Shaping a minibinder against a glycerophosphoryl diester phosphodiesterase

The surface this binder covered was a patch rich in aromatic rings and prolines, edged by arginines, with a more polar site beside it. It belongs to a glycerophosphoryl diester phosphodiesterase from Candidatus Kryptonia. All structures and binding changes here were computational predictions, not observations.

Target sequence: MKSEEVFRSFFKTKSSLVIAHRGYSKIAPENTISAFKLAVRFKADMIELDVRITKDGTPVIIHDSKVDRTTNGTGRVKNFYLWVLRELDAGSWFDHKYIGEKIPTLKEVFDAVGGKIPINIEIKSASIKDKLTEKVLAVIYENEIADNVLISSFDPRVLKNVRKLTDEIPTGFLYHYPIYFNPVRTLLNLGANVLIHNYKFTTPKLVEKLHNAGFKIFVYTVNSPNHILKMLEIGVDGIITDDVKLTRRILNSFNQT

Starting binder, 83 residues: MSRYERLVRKLERRLSPRQRRELRRVLRRGSHMREDFAEMIYLYLLLNPNGDAEFQNFIEAIAELIEYDKKHGGGSRSASERH

Computed backbone of the complex, before any changes:
């Protein structure tokens, strides 16, 4: 399948990926162009980001449904027109040197780092009313970047919708809890390429089961050296982390033993 | 009643009468249900729309988790809001 070929290409010769959670968010404000450019500079293998939609239908990059935590503004993302949202400072909450950072559009991220690094795009919900999935796909194809993106979601309906609309883009199923269902059959039914799982509940048995069926597993959000090492030891295929440099160092050391 | 608990009740109609009785027994176990337990149940039903052979094992695992939580407490926000 085309999506499997694209997904496999993200690994090149690597056995496990360093995935920058909202960019290099340990040293730059999350979900900003600065954080994404730093992830590229420090040799992350993939960036992860969160997409939401403005009142006027533009995909923008922000984790929370409200702007309050990561900007100088107040209110729900969905209630902002893009031009109003663009007036907000998305950097100074993190560090004064980032004054002037903006909430990016998805297109701006593709312009800044597209083609340099694979991008894992998390879609929060399958709201049919706002058509977020369809609008994200439109931006992807308009920018000719379908061979360099992964779409992930906690919402299985998002993943089913992506698979209905295209067979070219790999998808990841985000799941937070202990696995009490058949994970292989679930990924098959969703047409997904990877399980993206809470590291606290990820077991060697789950990893082995997925690998025996030809599937990959990423874990999130892993920031401590001991947890990073433990996840590598059980064979996970990617580590979603806030600390790119630390995780790269541990991964390089792990591969030398 | 939580958002995910309402969603669970909409999807339970796809289950057999026996499976629905088992699910309702688990849902009634607490006077309230943590949002993460409701989300787990909702996701299971969404992924397995007609029930399956593993339904009994799943519902027993959830019942055990609910019983454990009553003794130890826990959070109430959904995972999508945390990640």
């Amino acid at each position: 399948m085309k999506s499997e070929e694209v997904f496999r290409s993200f690994f090149k010769t690597k056995s496990s990926l360093v995935i920058a959670h909202r960019g290099y968010s340990k040293i730059a404000p999350e979900n900003t162009i600065s954080a994404f450019k730093l992830a590229v500079r420090f040799k992350a293998d993939m960036i992860e980001l969160d997409v939401r939609i403005t009142k006027d239908g533009t995909p923008v990059i922000i984790h929370d449904s409200k702007v309050d935590r990561t900007t100088n503004g107040t209110g729900r993302v969905k209630n902002f027109y893009l031009w109003v949202l663009r007036e907000l400072d998305a950097g100074s909450w993190f560090d004064h040197k980032y004054i002037g950072e903006k909430i990016p559009t998805l297109k701006e991220v593709f312009d800044a780092v597209g083609g340099k690094i694979p991008i894992n795009i998390e879609i929060k919900s399958a709201s049919i009313k706002d058509k977020l999935t369809e609008k994200v796909l439109a931006v992807i194809y308009e920018n000719e970047i379908a061979d360099n993106v992964l779409i992930s979601s906690f919402d299985p309906r998002v993943l089913k919708n992506v698979r209905k609309l295209t067979d070219e883009i790999p998808t990841g199923f985000l799941y937070h809890y202990p696995i009490y269902f058949n994970p292989v059959r679930t990924l098959l039914n969703l047409g997904a390429n990877v399980l993206i799982h809470n590291y606290k509940f990820t077991t060697p048995k789950l990893v082995e089961k997925l690998h025996n069926a030809g599937f990959k597993i990423f874990v999130y959000t892993v920031n401590s050296p001991n947890h990073i090492l433990k996840m590598l030891e059980i064979g996970v295929d990617g580590i979603i982390t806030d600390d790119v440099k630390l995780t790269r160092r541990i991964l390089n050391s792990f591969n030398q033993t | 009643m939580s958002r995910y608990e309402r969603l669970v009740r909409k999807l339970e109609r796809r289950l057999s009468p026996r499976q629905r009785r088992e699910l309702r027994r688990v849902l009634r176990r607490g006077s309230h249900m943590r949002e993460d337990f409701a989300e787990m149940i909702y996701l299971y039903l969404l992924l397995n729309p007609n029930g399956d052979a593993e339904f009994q094992n799943f519902i027993e695992a959830i019942a055990e988790l609910i019983e454990y939580d009553k003794k130890h407490g826990g959070g109430s926000r959904s995972a999508s809001e945390r990640h």

At the start, the binder's third and fourth helices lay over the target's Pro156, Tyr175, Tyr177 and Tyr180, while its tail placed His83 near the target's Glu122. Replacements always refer to the binder.

1. The interaction made by the Ser80→Asp mutant was predicted to lose strength against the starting design. Ser80, in the tail, had no lasting target contact, and the mutant could not be placed reliably. The added charge may have disturbed the tail, but no contacts showed this. Ser80 stayed.

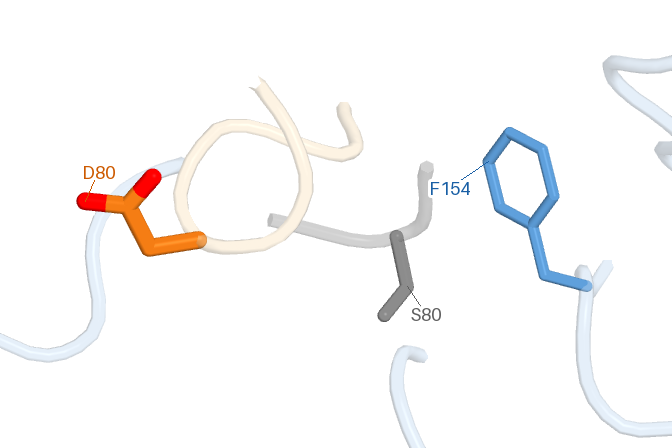
Ser80→Asp overlaid on the starting pose near target Phe154, with the old side chain gray, the new one orange and target residues blue. Each close-up shows one of several predicted models, with close polar atoms joined by dashes; the text counts only contacts that most of the models share.

2. With Leu65→Arg installed, the binder was predicted to be far superior. On helix 4, leucine had touched the target's Tyr180, whereas arginine lay against Tyr177, Pro178 and Phe201, surfaces its long hydrocarbon stem could cover. Binder Asp36, Tyr42 and Tyr44 gained hydrogen bonds to target Tyr177, Arg157 and Tyr180, respectively, although some hydrophobic contacts went. The gain may have reflected this wider resettling more than arginine's charge. This became the best design so far.

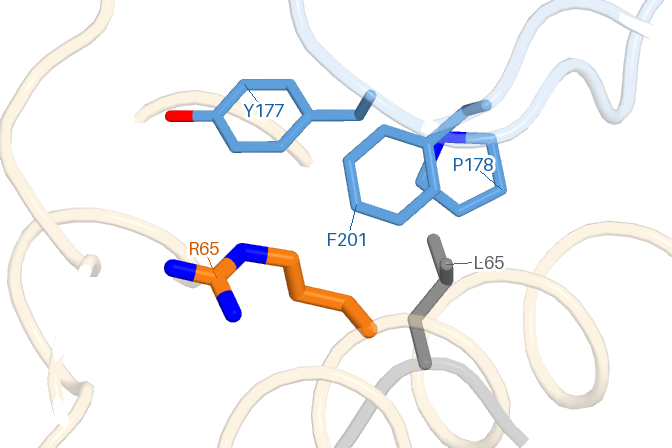
Leu65→Arg with target Tyr177, Pro178 and Phe201.

3. There was reason to expect that Glu39→Asn, Ala79→Leu, Ser80→Ala and His83→Tyr together made binding weaker. The pose shifted: position 39 on helix 3 moved from the target's Tyr177 to Pro156, and binder Asp36 and Met40 also lost Tyr177. In the tail, Leu79 kept alanine's partners and Ala80 gained backbone hydrogen bonds, but Tyr83 lacked histidine's bond to target Glu122. Either loss could have mattered, and none of the replacements was kept.

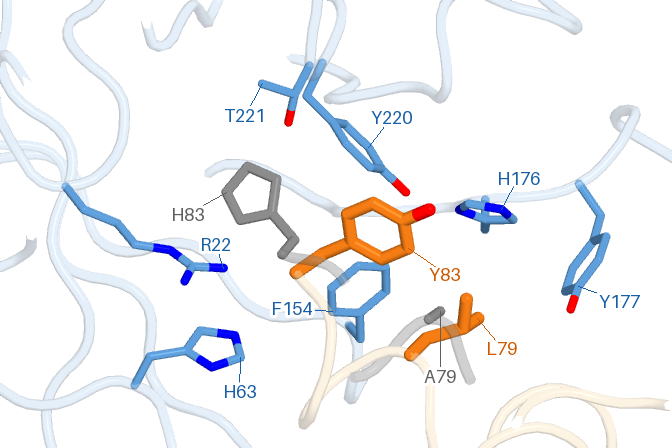
His83→Tyr and Ala79→Leu among target His63, Phe154, His176, Tyr177 and Tyr220.

4. The thing to know about Pro49→Leu was that it strengthened the modelled interaction. Proline, in the loop after helix 3, had no steady partner, while leucine reached the target's Tyr180. Binder Met40 also gained packing and a backbone hydrogen bond there, though Glu54 lost touch with the ring. Enclosing that tyrosine with more nonpolar surface plausibly helped. This became the best design so far.

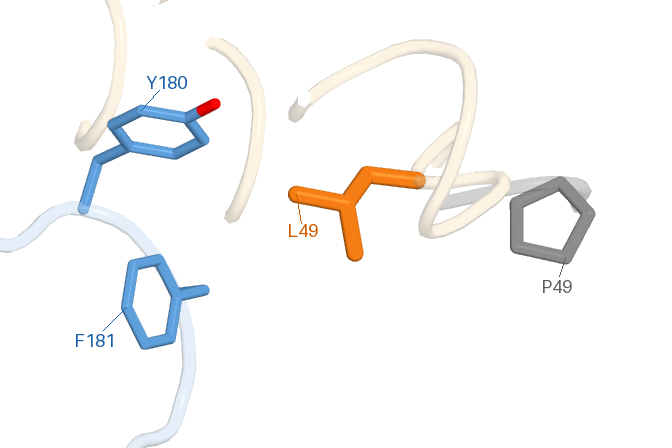
Pro49→Leu beside target Tyr180 and Phe181.

5. With Glu54→Tyr, Tyr68→Ile, Ser78→Glu and Ala79→Thr, predicted affinity worsened. On helix 4, Tyr54 traded a salt bridge with the target's Arg185 for a hydrogen bond and contact with Phe181, while the smaller Ile68 kept Phe201 but lost Lys200. Tail positions 78 and 79 no longer held the target. No single replacement could be blamed, and all were dropped.

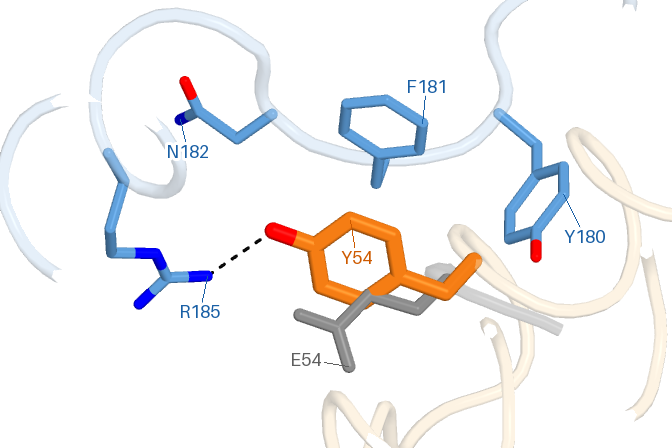
Glu54→Tyr near target Tyr180, Phe181 and Arg185.

6. For Phe58→Leu, the computed effect on binding was unfavorable. Both side chains met the target's Tyr180 from helix 4, but leucine probably offered a poorer face to the ring than phenylalanine had. Binder Arg82 also lost its backbone hydrogen bond to target Arg22. Phe58 stayed.

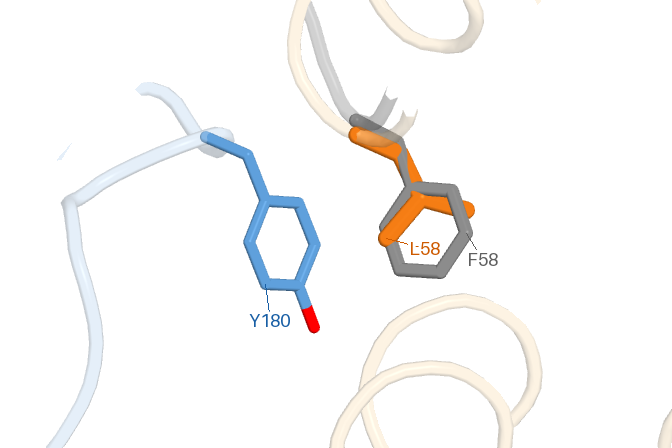
Phe58→Leu against target Tyr180.

7. The mutant combining Glu39→His, Glu54→Asn, Ser80→Val and Glu81→Tyr was predicted to lose strength against the best design so far. His39 preserved the hydrogen bond to the target's Tyr177 and added Phe154, and Tyr81 kept the backbone bond to His63. However, Asn54 lost the Arg185 salt bridge, Val80 found no stable partner, and binder Leu43 left target Phe181. The cause could not be isolated, and the set was discarded.

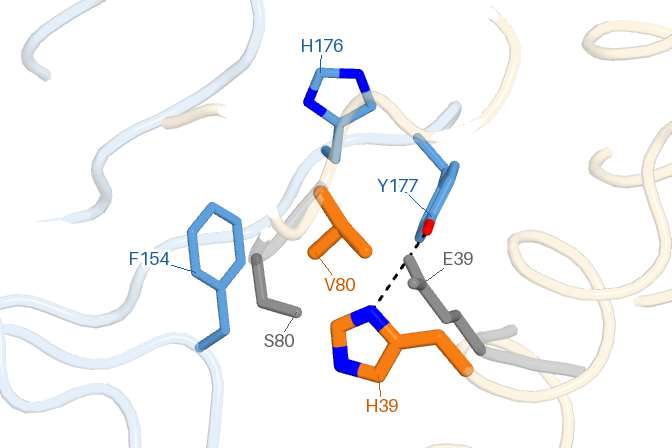
Glu39→His and Ser80→Val near target Phe154, His176 and Tyr177.

8. With Leu46→Ala installed, the binder was expected to be about equivalent. The shorter helix 3 side chain kept the target's Pro156 but lost Arg157. Binder Tyr42 picked up target Asp155, and Leu47 picked up Pro156 and Thr186, so the neighbors seemed to compensate. The replacement was not adopted here.

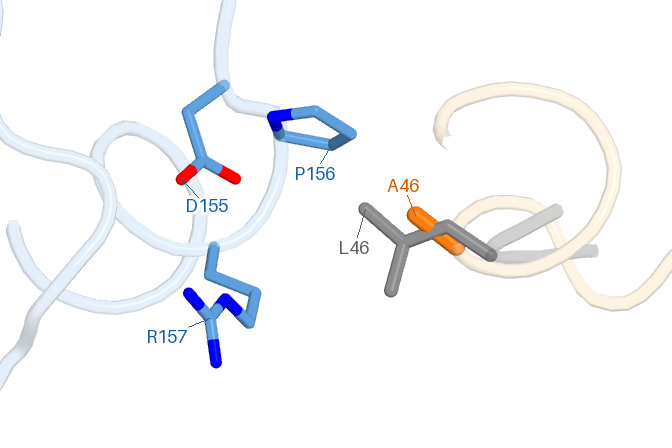
Leu46→Ala beside target Asp155, Pro156 and Arg157.

9. There was reason to expect that Leu43→Thr made binding neither stronger nor weaker. From helix 3, leucine had touched the target's Pro156, Phe173, Tyr175 and Phe181, while threonine retained only Tyr175. Binder Leu47 again gained Pro156 and Thr186, perhaps offsetting the loss. The best design so far stood.

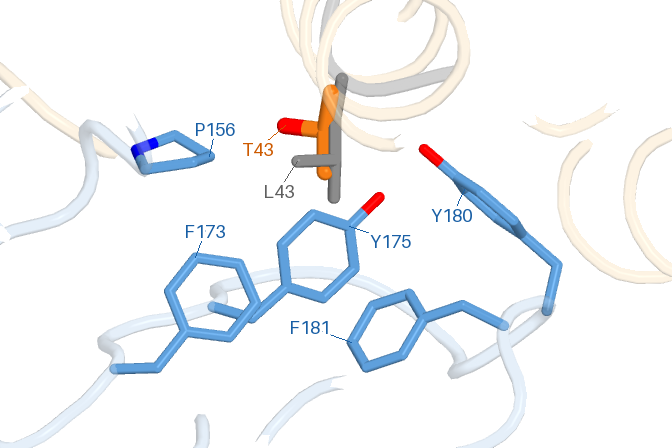
Leu43→Thr among target Pro156, Phe173, Tyr175 and Phe181.

10. Together, Glu39→Met, Asn57→Trp, Ala61→Phe and Glu81→Tyr greatly weakened the predicted interaction. No dependable pose emerged. Asn57 and Ala61 on helix 4 had both sat against the target's Tyr180, with Ala61 also touching Pro178, so large rings may have crowded that spot. Methionine also could not reproduce Glu39's hydrogen bond to Tyr177. These remained guesses, and nothing was kept.

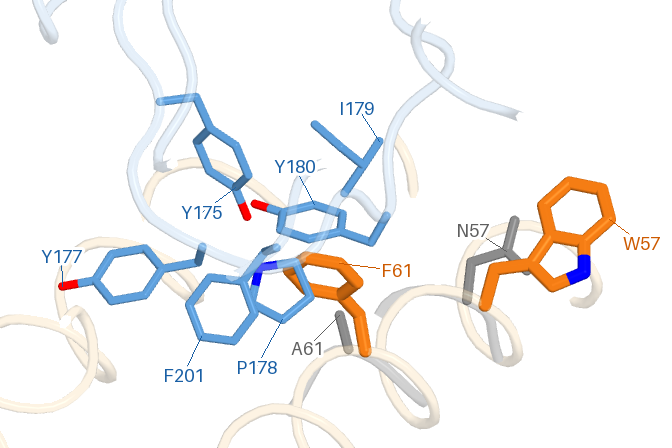
Ala61→Phe and Asn57→Trp overlaid on the earlier pose near target Pro178 and Tyr180.

11. With Ala79→Phe, predicted affinity was roughly maintained. This tail position kept the target's Phe154 and His176 and added Tyr177. Binder Arg82 gained a hydrogen bond to His176, while Glu39 lost its bond to Tyr177. The ring apparently fitted without net benefit, and Ala79 stayed.

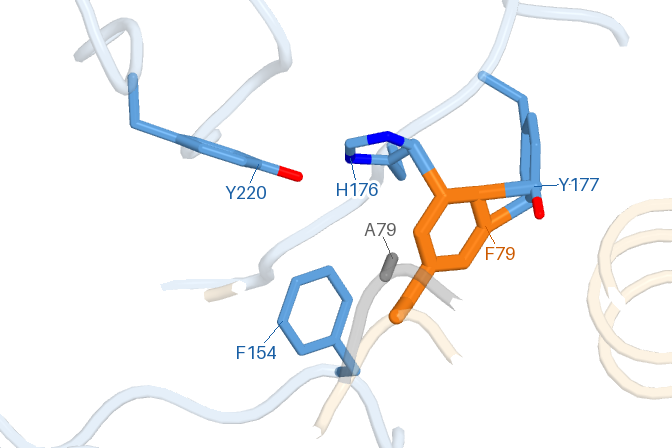
Ala79→Phe beside target Phe154, His176 and Tyr177.

12. For Leu43→Thr, Glu54→Ala, Ala79→Ile and Arg82→Glu, the computed effect was about neutral. Thr43 behaved as before, Ile79 kept alanine's contacts, and Glu82 exchanged backbone bonds to the target's Arg22 and His63 for a hydrogen bond to His176. Ala54 gave up the Arg185 salt bridge, which suggested it was dispensable, at least in this combination. The mutant was not carried forward.

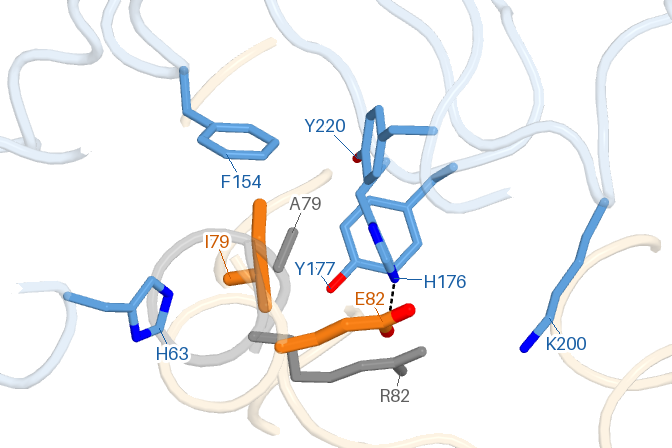
Arg82→Glu and Ala79→Ile near target His63, Phe154 and His176.

13. The interaction made by the Glu39→Asp mutant was predicted to lose a great deal of strength. Aspartate has the same charge but is one carbon shorter, and it no longer reached the target's Tyr177. Binder Asp36 and Met40 lost that ring too, and binder Arg3 came close to the like-charged target Arg157. Since other mutants had tolerated losing Glu39's hydrogen bond, the wider loss of packing was the likelier cause. Glu39 stayed.

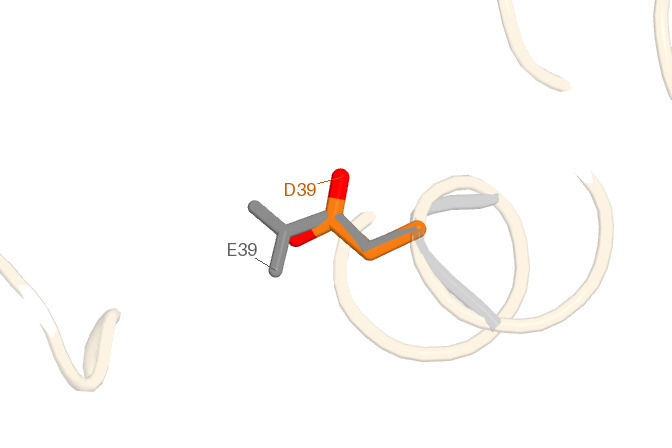
Glu39→Asp, with no target residue near enough to be drawn.

14. With Leu43→His installed, the binder was predicted to be far inferior. Histidine retained only the target's Tyr175, just as threonine had, so the lost contacts did not explain the difference. A bulky polar ring was probably harder to accommodate in this hydrophobic pocket than a small side chain. It was rejected.

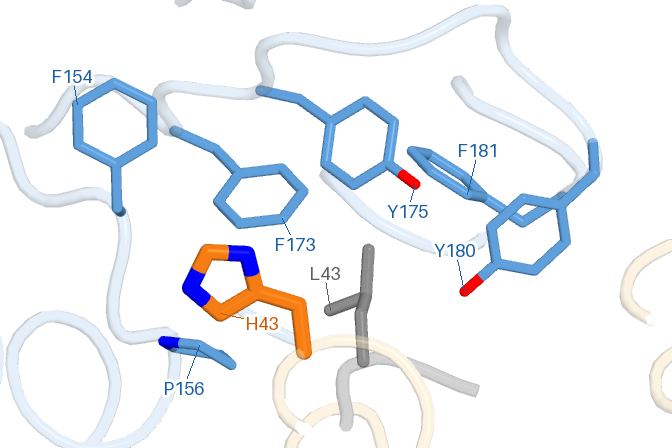
Leu43→His among target Pro156, Phe173, Tyr175 and Phe181.

15. There was reason to expect that Leu43→Thr, Leu46→Ala, Arg65→Leu and Ser80→Ala together made binding stronger. Thr43 and Ala46 kept the target's Tyr175 and Pro156, respectively, while binder Tyr42 gained Asp155 and Leu47 gained Pro156 and Thr186. The restored Leu65 held arginine's Pro178 and Phe201 contacts and added Tyr177, so this site did not appear to need a charge. Ala80 only grazed target His63. Thr43 and Ala46 had each been neutral alone, and no single replacement could be credited. All were kept.

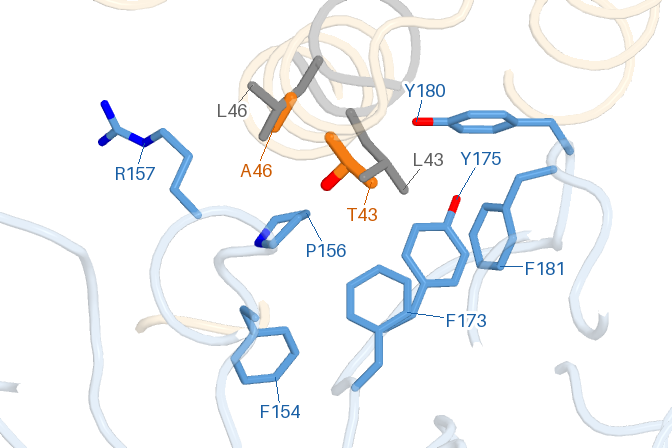
Leu43→Thr and Leu46→Ala near target Pro156, Arg157 and Tyr175.

That mutant was the best overall, with a confidently modelled interface and far stronger predicted binding than the start. Its net replacements were Leu43→Thr, Leu46→Ala, Pro49→Leu and Ser80→Ala.

Final sequence: MSRYERLVRKLERRLSPRQRRELRRVLRRGSHMREDFAEMIYTYLALNLNGDAEFQNFIEAIAELIEYDKKHGGGSRSAAERH

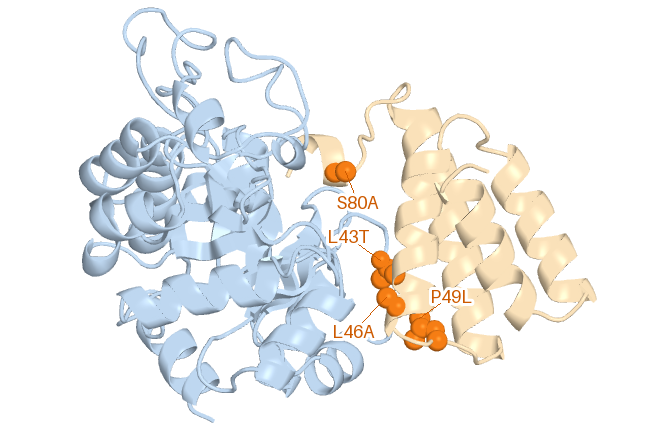
The final complex, with the target pale blue, the binder pale orange and side chains differing from the start as orange spheres.

For this target, the predictions favored surrounding its Tyr180 with the binder's Met40, Tyr44, Leu49 and an aromatic Phe58, and covering its Tyr177 with Asp36, Met40 and a full-length Glu39. Binder position 65 suited a side chain with enough hydrocarbon to cover target Pro178 and Phe201. Positions 43 and 46 could be small, with Leu47 covering target Pro156 and Thr186, while binder Tyr42 and His83 supplied hydrogen bonds to target Arg157 and Glu122. The predictions argued against aspartate at binder positions 39 or 80, histidine at 43 and leucine at 58, and, less certainly because they came in combinations, against large rings at 57 and 61 or tyrosine at 83.